The target is a transcriptional regulator, possibly a single domain of it.

Target sequence: MSSPTEATIIRIEEDQTLRYLEGFKLVVDTLMENLIESDLVIFKMRFLEAGMTWEDVAEKLNKTTRYINSRRKVIAKRFIELKGY

Starting antibody Fv, numbered sequentially along each chain: VH: QVQLVQSGAEVKKPGSSVKVSCKASGGTFNDYGIGWVRQAPGQGLEWVGSVVPSYGTTNYARKFQGRVTITADKSSNIAYMELTSLRFEDTAVYYCAREPILMVPFFGPVPLYYLDVWGQGTTVTVSS VL: QSALTQPPSASGSPGQSVTISCTGTYNDDDDYDIGSWYQQHAGKVPKLMIFEVNKRPSGVPDRFSGSKSGNTASLTVSGLQAEDEADYYCSSDDDDGKTMVFGGGTKLTVL

Folding the sequences together gives this model.
Amino acid sequence: MSSPTEATIIRIEEDQTLRYLEGFKLVVDTLMENLIESDLVIFKMRFLEAGMTWEDVAEKLNKTTRYINSRRKVIAKRFIELKGY
Amino acid sequence: QVQLVQSGAEVKKPGSSVKVSCKASGGTFNDYGIGWVRQAPGQGLEWVGSVVPSYGTTNYARKFQGRVTITADKSSNIAYMELTSLRFEDTAVYYCAREPILMVPFFGPVPLYYLDVWGQGTTVTVSS
Amino acid sequence: QSALTQPPSASGSPGQSVTISCTGTYNDDDDYDIGSWYQQHAGKVPKLMIFEVNKRPSGVPDRFSGSKSGNTASLTVSGLQAEDEADYYCSSDDDDGKTMVFGGGTKLTVL
Repeated sequence: MSSPTEATIIRIEEDQTLRYLEGFKLVVDTLMENLIESDLVIFKMRFLEAGMTWEDVAEKLNKTTRYINSRRKVIAKRFIELKGY
Repeated sequence: QVQLVQSGAEVKKPGSSVKVSCKASGGTFNDYGIGWVRQAPGQGLEWVGSVVPSYGTTNYARKFQGRVTITADKSSNIAYMELTSLRFEDTAVYYCAREPILMVPFFGPVPLYYLDVWGQGTTVTVSS
Repeated sequence: QSALTQPPSASGSPGQSVTISCTGTYNDDDDYDIGSWYQQHAGKVPKLMIFEVNKRPSGVPDRFSGSKSGNTASLTVSGLQAEDEADYYCSSDDDDGKTMVFGGGTKLTVL
């Protein structure tokens, strides 16, 4: 299928992808450890429950869409800080 | 330094349409939204709508829903606002302005709801 | 669409401090971001003076400050100068969390 050189190049690309995914997981794990409890609930509902939109989260928590979008902004800023931008 | 440069003044008749352009120079629309704000003579600022060029996402003020279309061409760094069925009260200066947004994986664009760089304005006059 | 209420006018003498208020509508939770202020001199384009409640863009003098208490944001101009005579607008996101709204504007006169 591929030459030894081609196979080596493919493995290098796969290793780079794995490093990106491991870095992403670390940021997400750290984010979840550092969010205040109410924001952690919002984050989990949005990303760990199938089919739940930000609007669904607002409805389920009996909060306004504006409130949830404000917390979305806070969570997003925290993610960017942890990513190292 | 990014600058927003808008198309020239327009004189239009009631019932017609206007399309105003807004070009970014010295930078790109990447990681930004473009908002449109108008100001009628002697009046305050009124938000019309916005586009996030990277996502194609638009939002319009309820007052303009159905009459405004905001688009962007990311490759040329030009945004457009088209307002149809013009009325005398649409006479105003129309500004484009840049909105910082947060680009976070899985979140989609997260607008920050402030306008940091403004175009020079385009005067639209609706008269018969 | 919710409204942001500003006084129509404010005034002060050179060297004084003036505070302009911006009150949002109904709000049942803290940390809403009623958060930007724009200065507009007559015949000129608006300029961002304050964002995210209390932050200044580069080049804006530190005599312009922002604050918030409850659903009321405030712009304070200290050491008032003649060049501060302008219209001032507050802005925030609307109740739908997708659109923006401006206050009606406050004409600041320097006496």

All structures and binding outcomes here are computed, and none has been checked by experiment.

The first design, VH Phe107Met/VL Ile34Thr, is predicted to bind more tightly than the starting Fv. In CDR-H3, Met107 keeps the phenylalanine's packing against target Phe47, Trp54, Arg72, Ile75 and Ala76, while giving up Phe43 and a backbone hydrogen bond to Arg72. In CDR-L1, Thr34 grazes target Arg66 and Lys73, where isoleucine had no steady contact. A flexible methionine may fit the hydrophobic site better, or threonine may suit the charged surroundings. This design becomes the current lead.

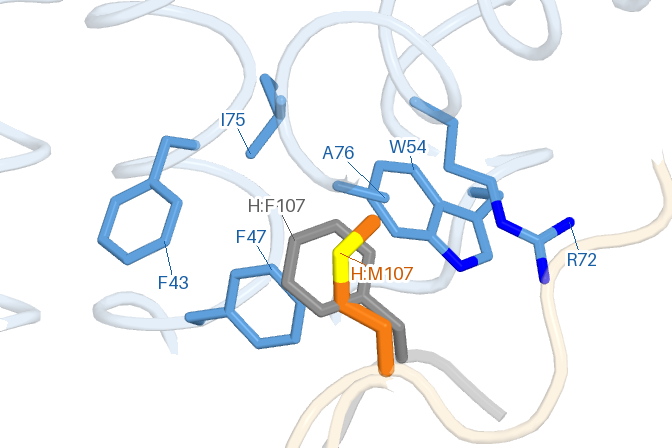
VH Phe107Met among target Phe43, Phe47, Trp54, Arg72, Ile75 and Ala76, with the old side chain gray, the new one orange and target residues blue. In every panel, a dashed line is a polar contact in that particular model; only those that persist from model to model count as bonds in the text.

With VH Leu102Gly/VL Thr34Val, the Fv is predicted to bind more weakly than the current lead. Leu102 in CDR-H3 rests on target Ala76, Lys77 and Ile80, whereas glycine only brushes Ile80. Val34 loses the threonine's light contacts. The pose shifts, and despite new VL salt bridges, VH Pro109 and Val110 lose contacts with target Arg72 and Lys73, respectively. Glycine may leave the loop too flexible. Neither substitution is kept.

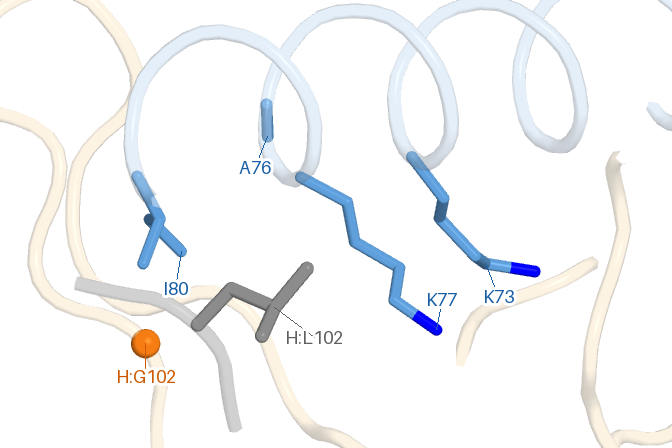
VH Leu102Gly beside target Lys73, Ala76, Lys77 and Ile80.

VL Tyr32Thr/Asp93Glu is predicted to bind about as tightly as the current lead, which stays. Thr32 in CDR-L1 retains the tyrosine's packing on target Arg66 and adds a hydrogen bond. In CDR-L3, Glu93 trades the aspartate's Arg66 salt bridge for packing and hydrogen bonds with Arg66 and Asn69. These polar exchanges appear to balance.

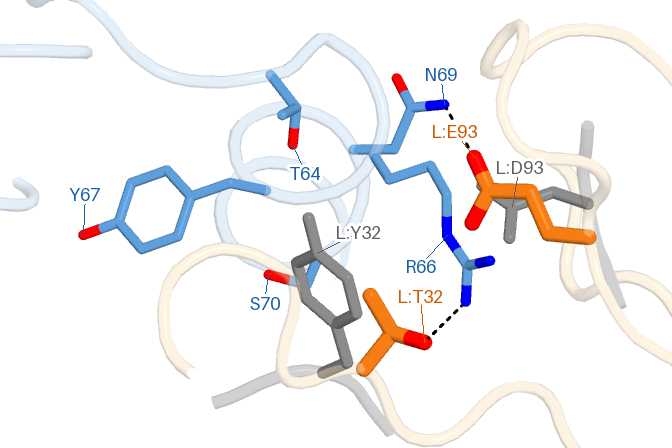
VL Tyr32Thr/Asp93Glu near target Thr64, Arg66, Tyr67, Asn69 and Ser70.

The design VL Asp29Ile/Asp93Leu is predicted to bind more weakly and is set aside. Position 29 in CDR-L1 loses a faint contact with target Tyr67. Leu93 packs on target Arg66 and makes a backbone hydrogen bond to it, but cannot form the salt bridge. Replacing two acids with hydrocarbon side chains probably suits this basic surface poorly.

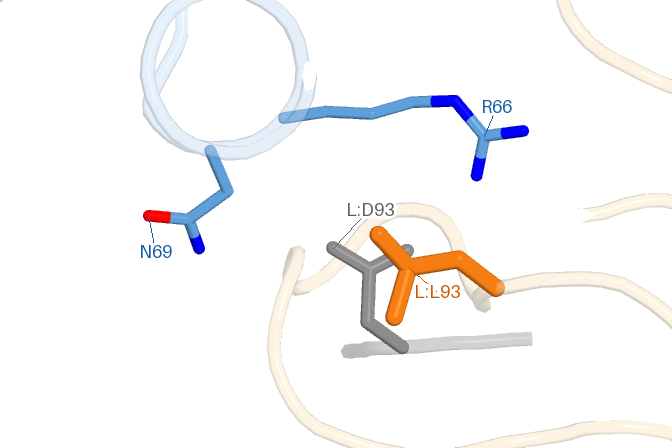
VL Asp93Leu with target Arg66 and Asn69.

VH Tyr113Phe/VL Asp94Phe leaves predicted binding essentially unchanged, and the current lead stands. Tyr113 in CDR-H3 just reaches target Asn69, as Asp94 in CDR-L3 does Arg66, and neither phenylalanine finds a steady partner. VL Asp96 picks up target Thr65 and Asn69. Both substituted positions seem peripheral in this pose.

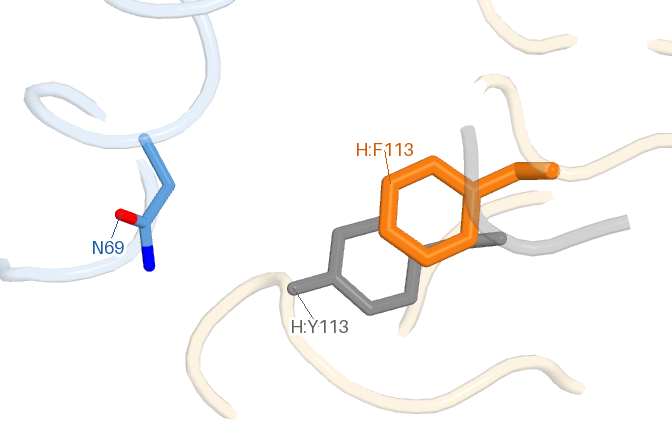
VH Tyr113Phe next to target Asn69.

For VH Leu102Asn/VL Tyr32Asp, the prediction is tighter binding. Asn102 holds on to target Ile80 but releases Ala76 and Lys77. Asp32 replaces the tyrosine's Arg66 packing with a hydrogen bond to target Ser70 and a salt bridge to Lys73. Neighbouring VL Asp33 gains a salt bridge to Lys77, and VL Asp31 packs on Val74. Better charge pairing along this helix is a plausible cause, though the substitutions are not tested separately. Both carry forward in the new current lead.

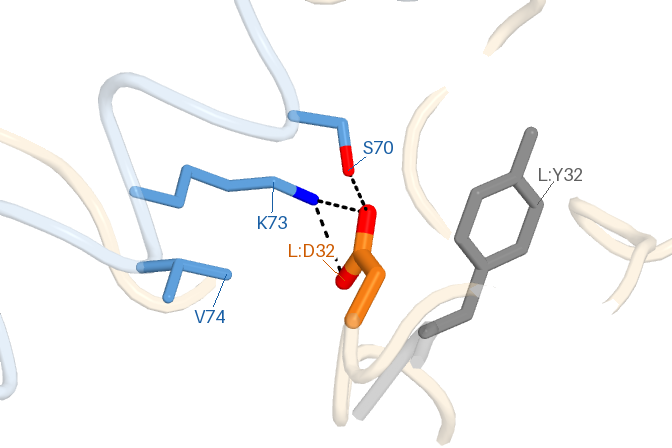
VL Tyr32Asp with target Ser70, Lys73 and Val74, the old binder overlaid on the new pose.

VH Phe106Leu/VL Lys55Pro is predicted to bind more weakly, so it is dropped. Phe106 in CDR-H3 sits among four target phenylalanines, at 24, 43, 47 and 79, and leucine reaches only Phe24 and Phe47. Pro55 in CDR-L2 removes a positive charge close to target Lys77, which ought to help, although proline may strain that loop. The likelier cost is an underfilled aromatic pocket.

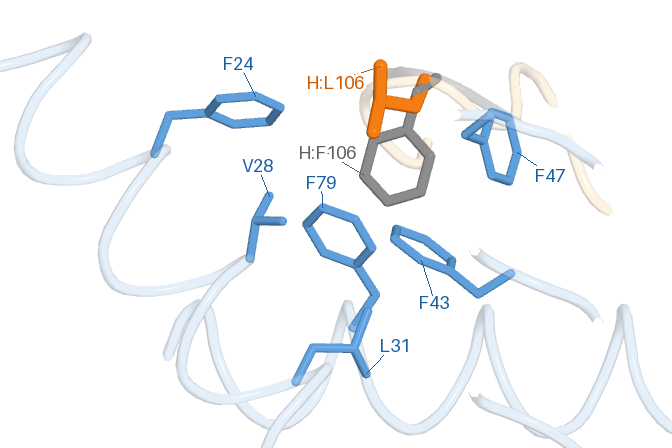
VH Phe106Leu among target Phe24, Val28, Leu31, Phe43, Phe47 and Phe79.

Little changes in predicted binding with VH Leu115Met/VL Tyr26Trp, and the pair is not adopted. Position 115 in CDR-H3 has no steady target contact with either side chain. In CDR-L1, Trp26 keeps the tyrosine's packing on target Arg66 but leaves Ser70. VL Asp31 loses its Arg71 salt bridge and Val74 packing at no evident cost.

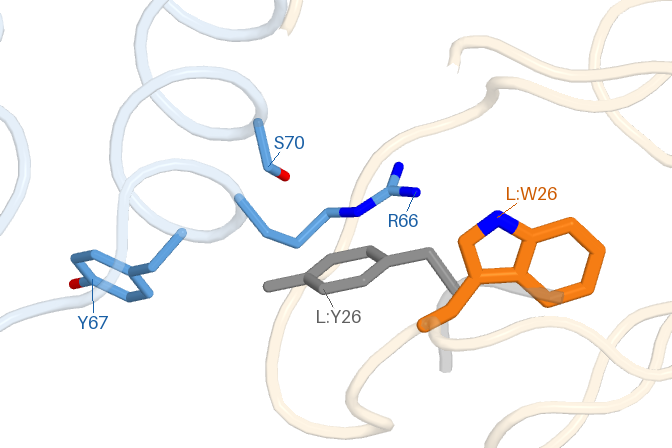
VL Tyr26Trp beside target Arg66, Tyr67 and Ser70.

VL Tyr26Leu/Asp31Gly is predicted to bind on a par with the current lead, which is retained. Leu26 also keeps target Arg66 and loses Ser70. Gly31 gives up the Arg71 salt bridge and only skims Val74 and Arg78, while VL Asp30 gains a backbone hydrogen bond to Arg71. Salt bridges from VL Glu52 and Asp93 disappear too. The contacts do not explain the even result, though this acid-rich surface may have charges to spare.

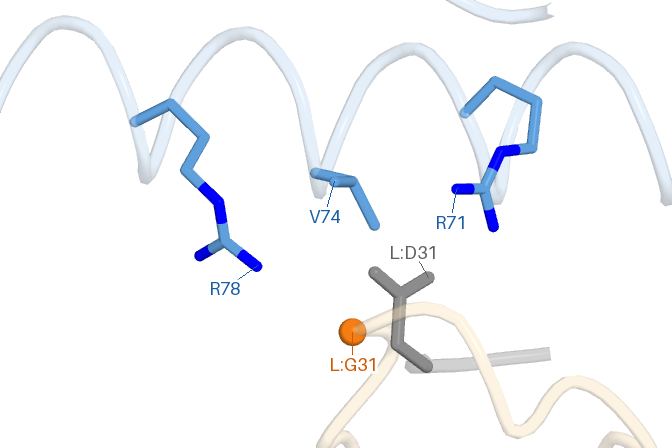
VL Asp31Gly near target Arg71, Val74 and Arg78.

The CDR-L3 design VL Asp95Ile/Asp96Asn is predicted to bind neither more tightly nor more weakly, and is not kept. Ile95 packs on target Arg66 in place of a salt bridge. Asn96 preserves a hydrogen bond to target Asn69, which runs through the backbone and so needs no charged side chain.

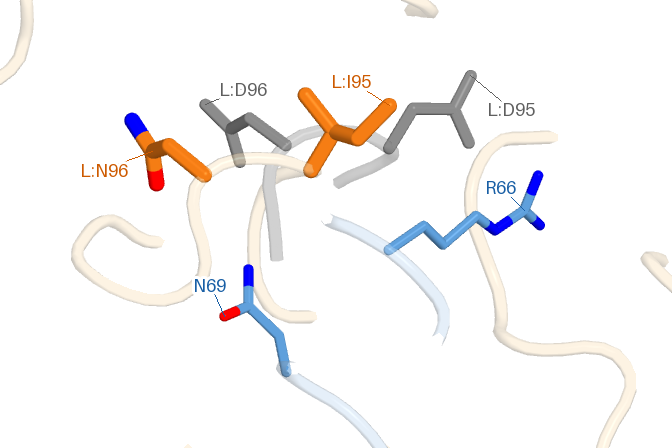
VL Asp95Ile/Asp96Asn with target Arg66 and Asn69.

With VH Pro105Ile/Val110Trp, both in CDR-H3, the Fv is predicted to bind more weakly. Ile105 loses the proline's packing on target Phe24 and Phe79. Trp110 adds Arg72 to the valine's Lys73 and Ala76 contacts, and VH Met107 reaches Phe43. However, VH Asn102 leaves target Ile80, VH Tyr113 leaves Lys73, and VL Asp32 loses its Ser70 hydrogen bond. Removing the rigid proline or adding the bulky indole may unseat the loop. The current lead stays.

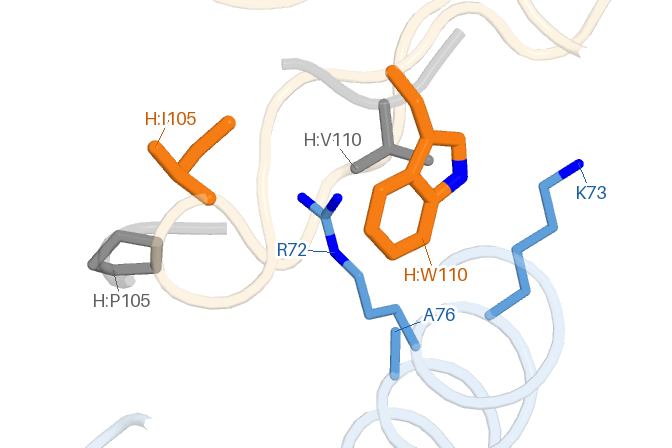
VH Pro105Ile/Val110Trp with target Arg72, Lys73 and Ala76, the old binder overlaid on the new pose.

VH Phe106Tyr/Met107Asn is predicted to bind far more weakly and is discarded. Tyr106 retains target Phe24 and Phe47 but loses Phe43 and Phe79. Of the methionine's broad packing, Asn107 keeps only Phe47, adding a backbone hydrogen bond to Arg72. Both substitutions bring polar groups to a hydrophobic site, where they probably cannot make up for lost contact with water.

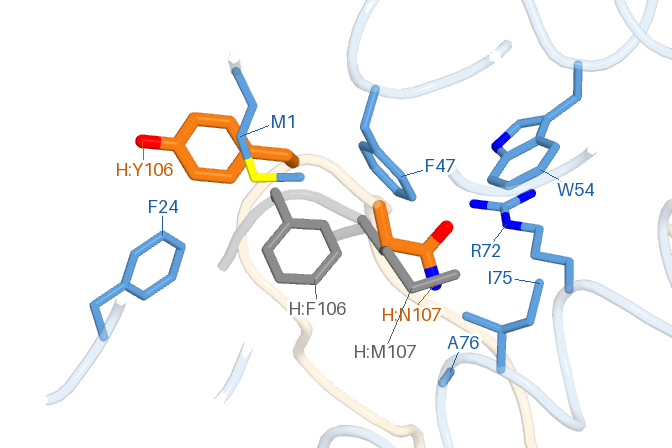
VH Phe106Tyr/Met107Asn among target Phe24, Phe47, Trp54, Arg72, Ile75 and Ala76.

Weaker binding is predicted for VL Asp32Thr/Asp93Phe, leaving the current lead in place. Thr32 loses both the hydrogen bond to target Ser70 and the Lys73 salt bridge. Phe93 exchanges salt bridges to Arg66 and Lys73 for packing on Arg66 and Ser70 and a backbone hydrogen bond. VL Asp31 and Asp95 also lose salt bridges, though VL Asp28 gains one. Taking both acidic partners from Lys73 may be what hurts.

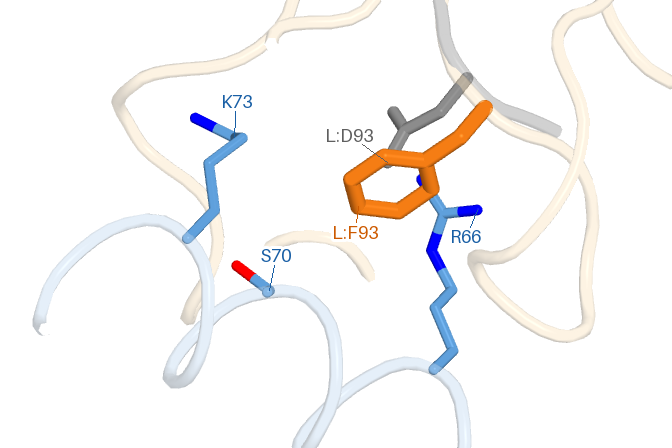
VL Asp93Phe beside target Arg66, Ser70 and Lys73.

VL Tyr26Trp/Asp29Gln is predicted to bind more tightly and becomes the current lead. Trp26 again packs on target Arg66 without Ser70, and position 29 has no steady contact before or after. VL Asp28 now hydrogen-bonds to target Thr64 and packs on Thr64 and Arg66, while VL Asp31 loses its Arg71 salt bridge and Val74 packing. Since Trp26 brought no gain alongside VH Leu115Met, Gln29 may act indirectly, alone or with the tryptophan, by letting CDR-L1 settle differently.

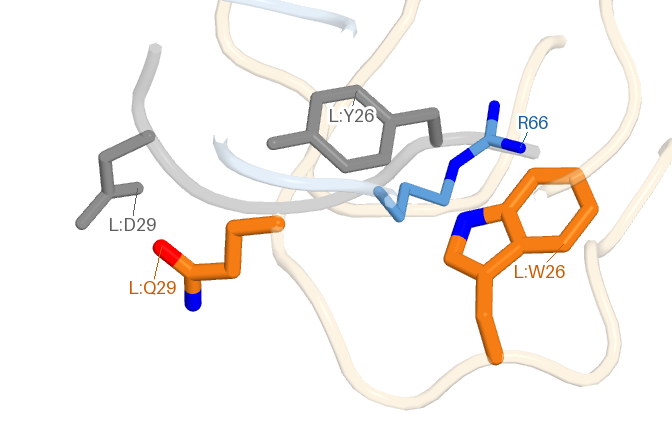
VL Tyr26Trp/Asp29Gln with target Arg66, the old binder overlaid on the new pose.

The design VH Phe106Glu/VL Asp96Tyr is predicted to bind far more weakly and is not pursued. No reliable pose emerges, so its contacts cannot be read. In the current lead, Asp96 only grazes target Asn69 while Phe106 touches four aromatic rings, which makes a charge in that pocket the more likely cause.

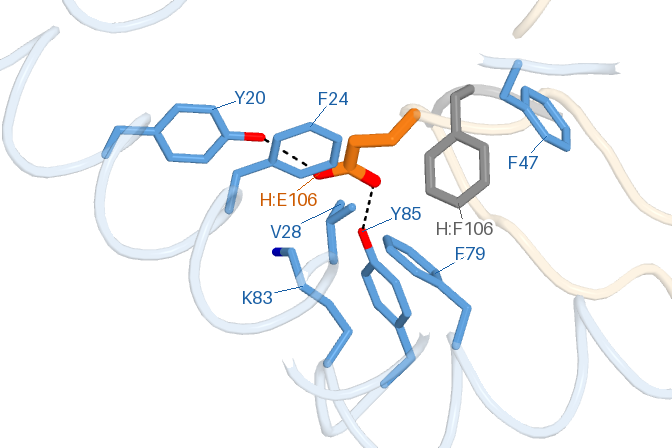
VH Phe106Glu with target Tyr20, Phe24, Val28, Phe47, Phe79, Lys83 and Tyr85.

VH Phe106Ile/VL Asp33Ser is predicted to bind much more weakly, so the current lead holds. Ile106 still touches target Phe24, Phe43 and Phe47 but misses Phe79, and a branched side chain probably substitutes poorly for a flat ring. In CDR-L1, Ser33 gives up the salt bridge and most of the contact with target Lys77. VL Asp28, Asp30 and Asp31 lose contacts as well, despite new hydrogen bonds from CDR-L3. Either substitution could contribute.

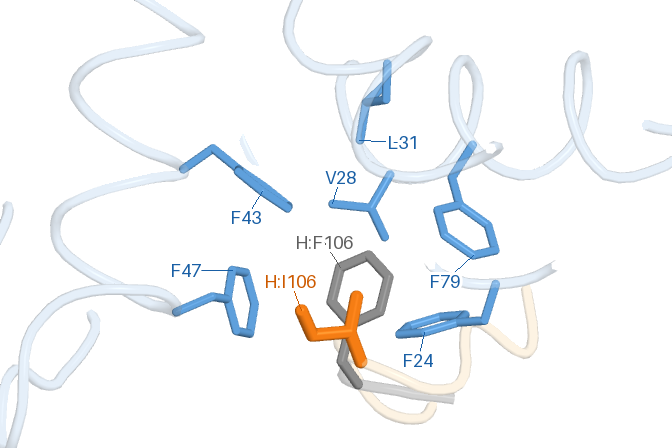
VH Phe106Ile among target Phe24, Val28, Leu31, Phe43, Phe47 and Phe79.

For VH Phe106Tyr/Tyr113Arg, far weaker binding is predicted, and neither substitution is kept. Tyr106 retains only target Phe24, suggesting again that the pocket has no place for a hydroxyl. Arg113 loses the tyrosine's packing on target Lys73 and brings positive charge toward a basic surface. VL Asp28 also lets go of target Thr64 and Arg66.

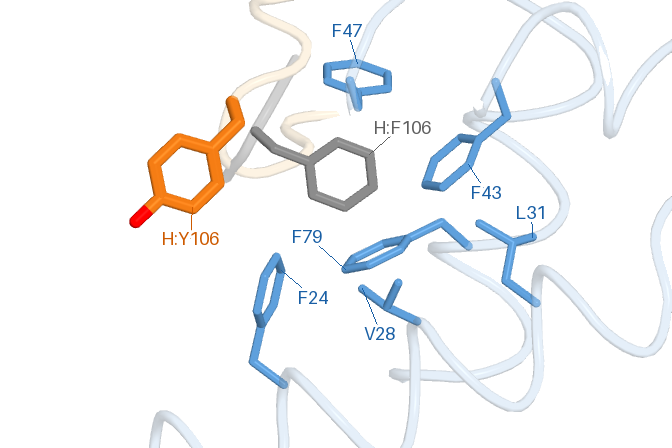
VH Phe106Tyr among target Phe24, Val28, Leu31, Phe43, Phe47 and Phe79.

The best design overall carries VH Leu102Asn/Phe107Met and VL Tyr26Trp/Asp29Gln/Tyr32Asp/Ile34Thr. It is predicted to bind far more tightly than the starting Fv, with a confidently modelled interface.

Final sequence: VH: QVQLVQSGAEVKKPGSSVKVSCKASGGTFNDYGIGWVRQAPGQGLEWVGSVVPSYGTTNYARKFQGRVTITADKSSNIAYMELTSLRFEDTAVYYCAREPINMVPFMGPVPLYYLDVWGQGTTVTVSS VL: QSALTQPPSASGSPGQSVTISCTGTWNDQDDDDTGSWYQQHAGKVPKLMIFEVNKRPSGVPDRFSGSKSGNTASLTVSGLQAEDEADYYCSSDDDDGKTMVFGGGTKLTVL

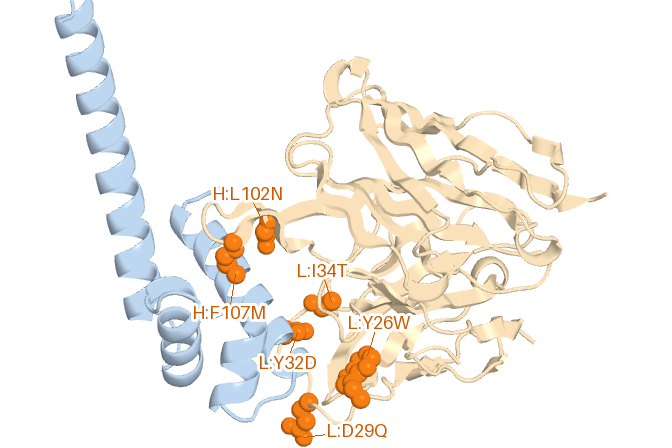
The whole final complex, with the target pale blue, the binder pale orange and side chains that differ from the start as orange spheres.

The predictions favor a hydrophobic CDR-H3 tip flanked by an acidic VL surface. VH 106 is best as phenylalanine, set among target Phe24, Phe43, Phe47 and Phe79. Every design replacing it is predicted to bind more weakly, though each carries a second substitution. Methionine suits VH 107 against target Phe47, Trp54 and Ile75, while VH Val104, Pro105 and Val110 extend the packing and VH Asn102 covers Ile80.

On the basic face, the models favor acids at VL 32 and 93 for target Lys73, at VL 33 and 52 for Lys77, and around Arg66, with polar VL Thr34 hydrogen-bonding to Lys73. Not every acid matters: VL 31 and 94 to 96 tolerate neutral residues, and the best design has glutamine at VL 29. The predictions argue against polar or charged groups at VH 106 and 107, aliphatic replacements for VH Phe106, and hydrophobic residues at VL 93. More tentatively, they disfavor glycine at VH 102, loss of VH Pro105, extra bulk at VH 110 and positive charge at VH 113.